# Side-chain choices for a minibinder against a DUF5055 domain-containing protein

A proline set in a helix, among acidic and hydrophobic side chains, marks the binding site on our target, a DUF5055 domain-containing protein. A 73-residue minibinder meets this surface with two helices and the loop between them.

Target sequence: MAKTLTIKDPVSGENYTLEYTRKSVEIMEKQGFIADDVDRKPMTMLPALFAGAFLAHHRWVKKDVIDRIYARLPRKDELLPKLVEMYNEPILSLMDEPEQNGDDEGNMDWTANW

Starting binder: GDSPAEIARKAAMIDRFVELLRRAREEIRARGSITAEQGRRILRTAFKILAILGRMTGLTEAQIEEVRRRAEQ

Backbone model:
Amino acid sequence: MAKTLTIKDPVSGENYTLEYTRKSVEIMEKQGFIADDVDRKPMTMLPALFAGAFLAHHRWVKKDVIDRIYARLPRKDELLPKLVEMYNEPILSLMDEPEQNGDDEGNMDWTANW
Amino acid sequence: GDSPAEIARKAAMIDRFVELLRRAREEIRARGSITAEQGRRILRTAFKILAILGRMTGLTEAQIEEVRRRAEQ
Repeated sequence: MAKTLTIKDPVSGENYTLEYTRKSVEIMEKQGFIADDVDRKPMTMLPALFAGAFLAHHRWVKKDVIDRIYARLPRKDELLPKLVEMYNEPILSLMDEPEQNGDDEGNMDWTANW
Repeated sequence: GDSPAEIARKAAMIDRFVELLRRAREEIRARGSITAEQGRRILRTAFKILAILGRMTGLTEAQIEEVRRRAEQ
């Protein structure tokens, strides 16, 4: 179910694995990312979306490096739609039911007291 | 005035955008626990981003609206 994308830098030999996780999206929101504002503030929100994809596996990479990576990437009209698809995954998973088969742990339950 | 190559490229882009939105709708439906409101927000955000990309790459507003309309079919 995880959707990832790999960027290979031919000069440095670095591989970047882009992914959005629930934790990385939380960090993006705390940093000011508001997905619903993308049409009003595309110059802020689109770069934030791309930079956010680095948080899960490459949090140490500085923003200016990320911006240079973006500038060097081709086919942004194909790239950004894939980032949208990837970004949706942690949001969709927020309401997932727990796995039924857990050899290590049983599922928890809850009860309201009102 | 688009060249035949540009027409084909834009048509392929439109098809990709439609398919992305249809897949997102299917994933929302398959995840039965997503509220209708959350589902609408996910689709609205996805469409907003695709519309921006479409405008940046030369799609007309009519072509962008066609994406939305076809994705809802």

All structures and binding effects here are computed, not measured. Each design makes one substitution in the binder and is compared with the current lead, initially the starting binder.

## Design 1

Problem: Does p.Ala24Arg, in helix 1, hurt or help binding?

Solution: It is predicted to hurt. Ala24 only grazes target Asn88, and with arginine the complex cannot be modelled reliably. A long, charged side chain may fit poorly here.

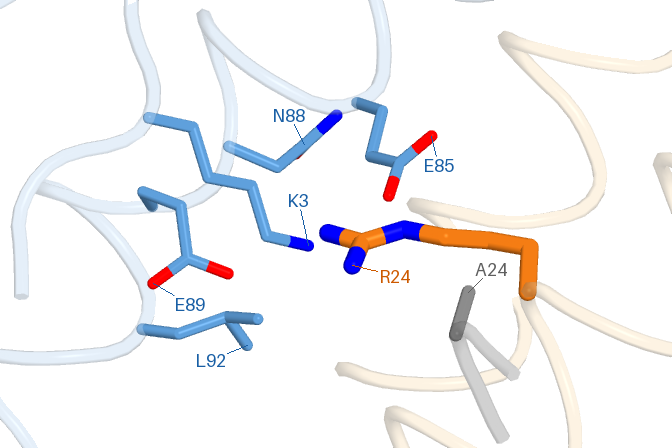
The p.Ala24Arg site with target Glu85, Asn88, Glu89 and Leu92; the old side chain is gray, the new one orange and target residues blue. Here and below, any dashes link polar atoms that lie close in one sampled model; only those that persist from model to model count as bonds in the text.

## Design 2

Problem: Does p.Ala24Ser affect how the binder holds the target?

Solution: It doesn't appear to in the model. Serine adds a hydroxyl but, like alanine, only brushes target Asn88. Alanine stays.

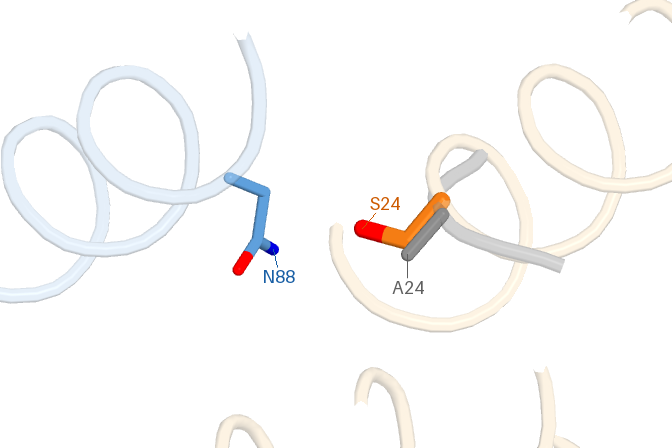
The p.Ala24Ser site with target Asn88.

## Design 3

Problem: Is p.Leu50Lys, in helix 2, likely to hurt the interaction?

Solution: Yes, weaker binding is predicted. Leu50 rests against target Pro81, whereas the lysine variant has no dependable bound structure. The nonpolar proline ring probably offers nothing to offset a charge.

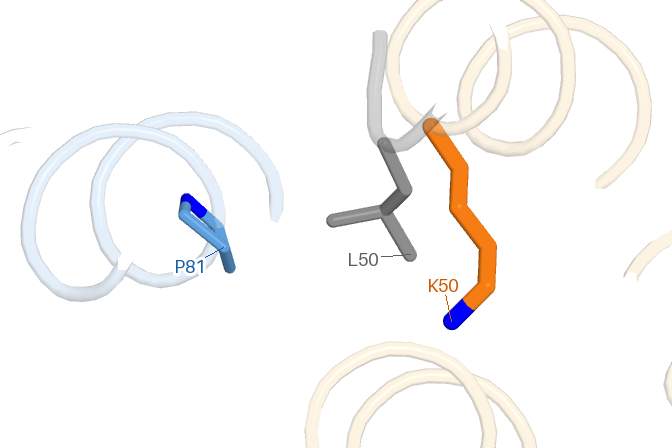
The p.Leu50Lys site with target Pro81.

## Design 4

Problem: Does p.Arg31Tyr, in helix 1, hurt or help?

Solution: It hurts predicted binding. Arg31 forms salt bridges with target Glu89 and Asp96 and lies against target Leu92. The tyrosine variant cannot be placed with confidence, plausibly because a neutral ring cannot replace those charge pairs.

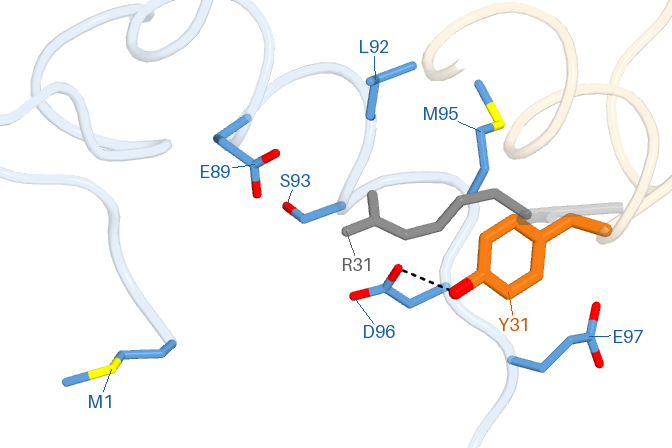
The p.Arg31Tyr site with target Glu89, Leu92 and Asp96.

## Design 5

Problem: Does p.Ile34Phe, in the loop, affect binding?

Solution: The prediction suggests not. Both side chains give hydrophobic cover to target Leu92 and Met95. Elsewhere, binder Ile42 and Ile52 lose touch with target Leu92 and Val38 respectively, and binder Glu27 nears the like-charged target Glu85, at no evident net cost. Isoleucine stays.

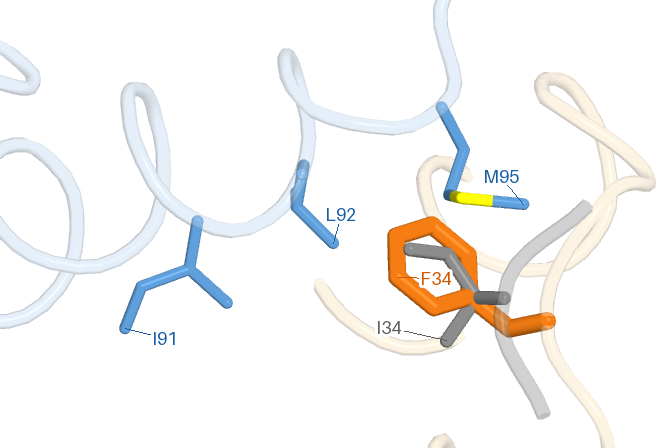
The p.Ile34Phe site with target Ile91, Leu92 and Met95.

## Design 6

Problem: Is p.Ile28Lys, in helix 1, likely to hurt the interaction?

Solution: Yes, it is expected to. Ile28 makes only glancing contact with target Leu92, and lysine yields no trustworthy complex. So slight a contact does not explain the loss.

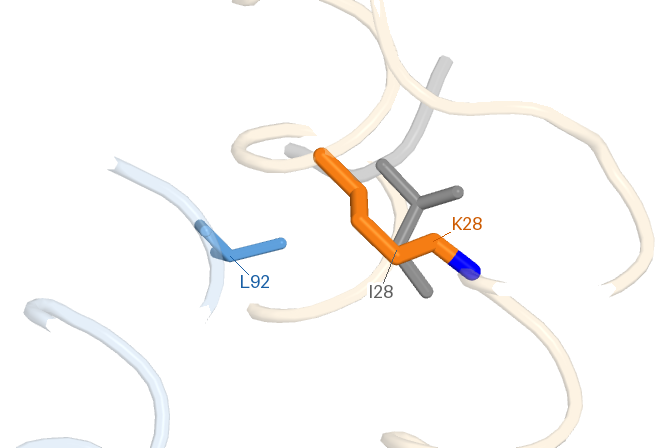
The p.Ile28Lys site with target Leu92.

## Design 7

Problem: Does p.Ile52Ala, in helix 2, hurt or help?

Solution: It helps predicted binding greatly. Ile52 presses on target Val38, Asp39 and Pro42, while alanine keeps only Val38. Binder Thr45 gains a hydrogen bond to target Asp36, and binder Met56 reaches target Leu46.

In exchange, binder Lys48 loses its salt bridges to target Asp36 and Asp39, and binder Ile34 leaves target Met95. Removing bulk may let helix 2 settle better against the target. This design becomes the current lead.

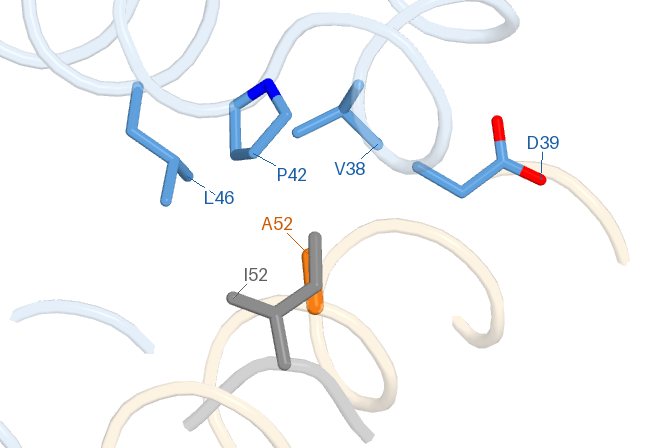
The p.Ile52Ala site with target Val38, Asp39, Pro42 and Leu46.

## Design 8

Problem: Does p.Arg23Gln, in helix 1, affect binding?

Solution: It seems to: predicted binding weakens. Arg23 makes a salt bridge with target Glu85, while the shorter, neutral glutamine finds no lasting partner. The missing charge pair is the likely cause.

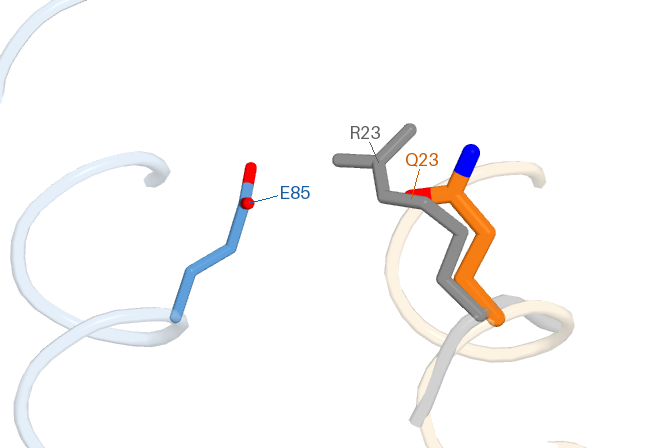
The p.Arg23Gln site with target Glu85.

## Design 9

Problem: Is p.Leu53Ile, in helix 2, likely to hurt the interaction?

Solution: No, it is actually predicted to help. Both isomers sit against target Leu80 and Pro81, so the contacts alone do not explain the gain. Branching nearer the backbone may match this patch better. The current lead now carries p.Ile52Ala + p.Leu53Ile.

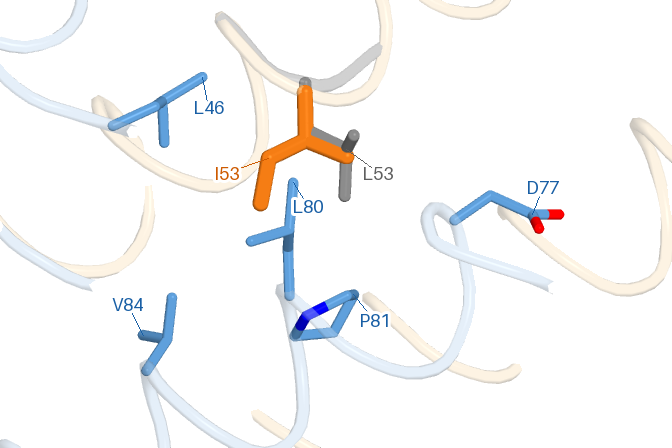
The p.Leu53Ile site with target Leu46, Leu80, Pro81 and Val84.

## Design 10

Problem: Does p.Arg31Tyr hurt or help in this new lead?

Solution: It hurts badly in the prediction. Tyrosine hydrogen-bonds to target Glu89 and touches target Leu92 and Asp96, while binder Ile34 regains target Met95. These contacts apparently cannot replace arginine's two salt bridges and its hydrogen bond to the backbone of target Leu92.

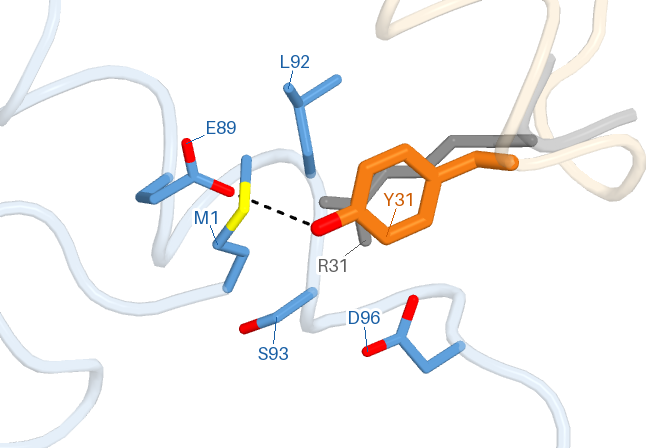
The p.Arg31Tyr site with target Glu89, Leu92, Ser93 and Asp96.

## Design 11

Problem: Does p.Ala24Leu affect binding?

Solution: It seems to: modelled binding improves. Leucine nestles against target Asn88, which alanine scarcely reaches. Binder Met13 and Arg31 gain packing with target Asp77 and Asp96 respectively, and binder Lys48 recovers its salt bridge to target Asp36.

Leucine plausibly fills space that alanine and serine leave open, without arginine's length and charge. It joins the current lead.

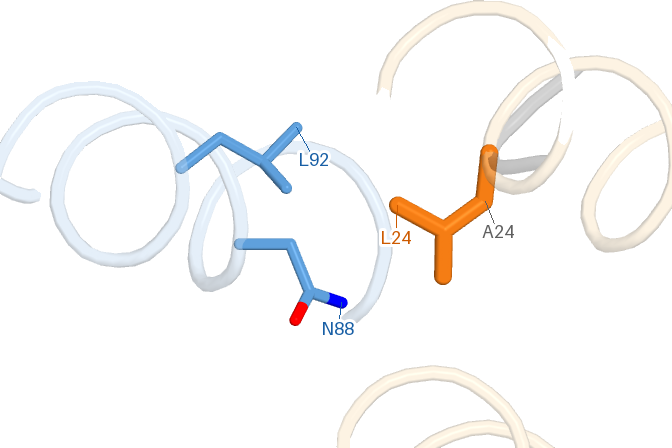
The p.Ala24Leu site with target Asn88 and Leu92.

## Design 12

Problem: Is p.Arg31Phe likely to hurt the interaction?

Solution: Yes, computed binding weakens. Phenylalanine still lies against target Leu92 and Asp96 but loses both salt bridges and the backbone hydrogen bond. Binder Met13 and Ile42 also part from target Asp77 and Leu92 respectively. As with tyrosine, a ring seems a poor substitute for positive charge.

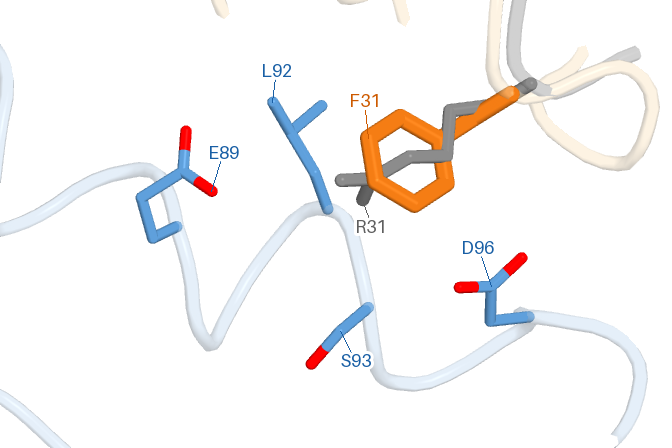
The p.Arg31Phe site with target Glu89, Leu92 and Asp96.

## Design 13

Problem: Does p.Thr57His, in helix 2, hurt or help?

Solution: Neither, by prediction. Histidine keeps threonine's contact with target Asp77 and adds target Lys76, while binder Met13 slips off target Asp77. The changes may cancel, and threonine stays.

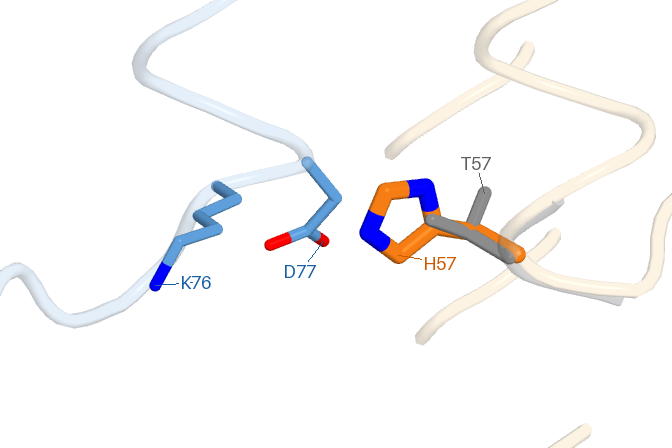
The p.Thr57His site with target Lys76 and Asp77.

## Design 14

Problem: Does p.Leu20Tyr, in helix 1, affect binding?

Solution: It seems to: predicted binding weakens sharply. Leu20 covers target Pro81 and Glu85. Tyrosine keeps Glu85 but trades the proline for target Val84 and a hydrogen bond to target Asn88. Binder Arg31 also loses its packing against target Asp96. The longer, rigid side chain may disturb the seating of helix 1.

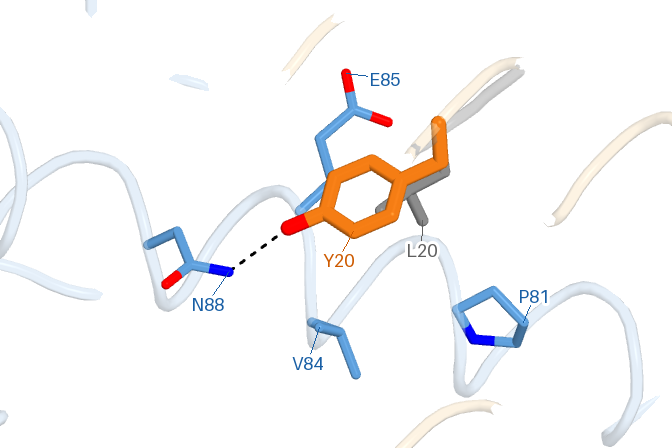
The p.Leu20Tyr site with target Pro81, Val84, Glu85 and Asn88.

## Design 15

Problem: Is p.Phe17Ala, in helix 1, likely to hurt the interaction?

Solution: No, predicted binding stays about the same. Phe17 leans on target Pro81, whereas alanine has no consistent target contact. Binder Leu50 picks up target Val84, which may compensate. The current lead keeps phenylalanine.

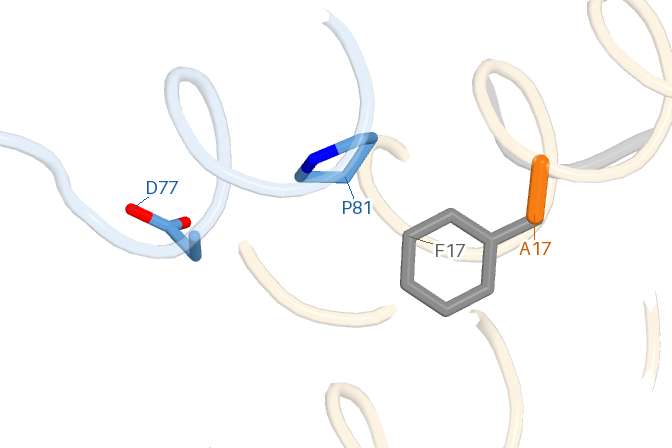
The p.Phe17Ala site with target Asp77 and Pro81.

## Design 16

Problem: Does p.Leu20Phe hurt or help?

Solution: It hurts modelled binding. Phenylalanine retains target Pro81 and Glu85 and adds target Val84. However, binder Arg9 and Thr57 lose their hold on target Asp77, and binder Arg31 loses packing against target Asp96. Since tyrosine also fares poorly, aromatic bulk is the likely common fault.

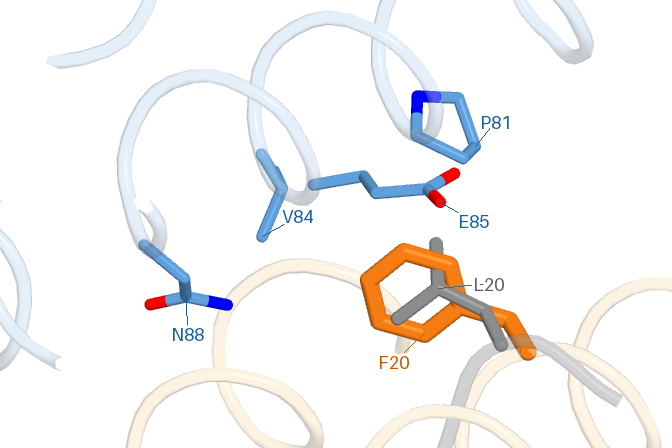
The p.Leu20Phe site with target Pro81, Val84 and Glu85.

## Design 17

Problem: Does p.Arg9Lys, in helix 1, affect binding?

Solution: It doesn't appear to in the prediction. Arg9 forms a salt bridge with target Asp77, which lysine only skims. This bridge may contribute little, or a nearby positive charge may suffice. Arginine stays.

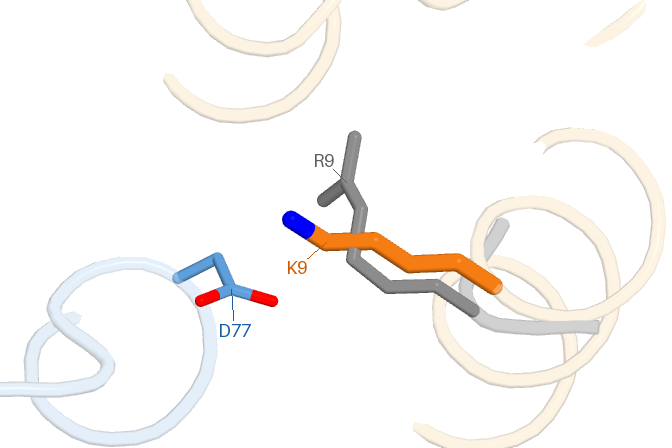
The p.Arg9Lys site with target Asp77.

## What this target wants

The best design overall is Design 11, p.Ala24Leu + p.Ile52Ala + p.Leu53Ile, which is predicted to bind far better than the starting binder.

Final binder: GDSPAEIARKAAMIDRFVELLRRLREEIRARGSITAEQGRRILRTAFKILAAIGRMTGLTEAQIEEVRRRAEQ

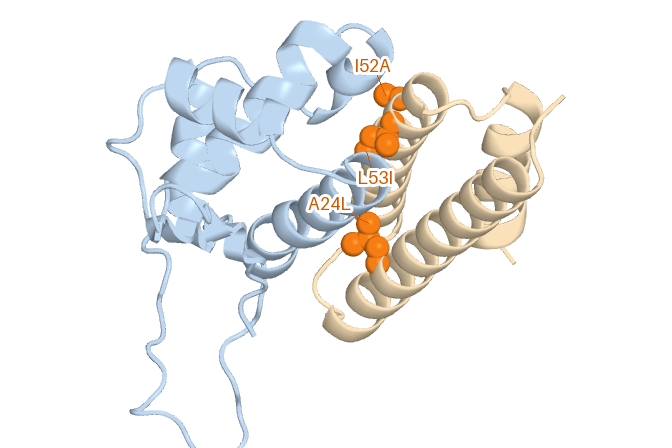
The final complex, with the target pale blue, the binder pale orange and the side chains that differ from the start as orange spheres.

The predictions favor arginine facing the target's acids: binder Arg23 against target Glu85, and binder Arg31 against target Glu89 and Asp96. They also favor medium-sized aliphatic side chains, with binder Leu20, Leu50 and Ile53 around target Pro81 and binder Leu24 against target Asn88. At binder position 52, opposite target Val38, small alanine is strongly preferred to isoleucine.

In the binder, the predictions argue against aromatic rings at positions 20 and 31, glutamine at 23, and positive charge at 24, 28 or 50. Positions 9, 17, 34 and 57 tolerate the one alternative tried at each.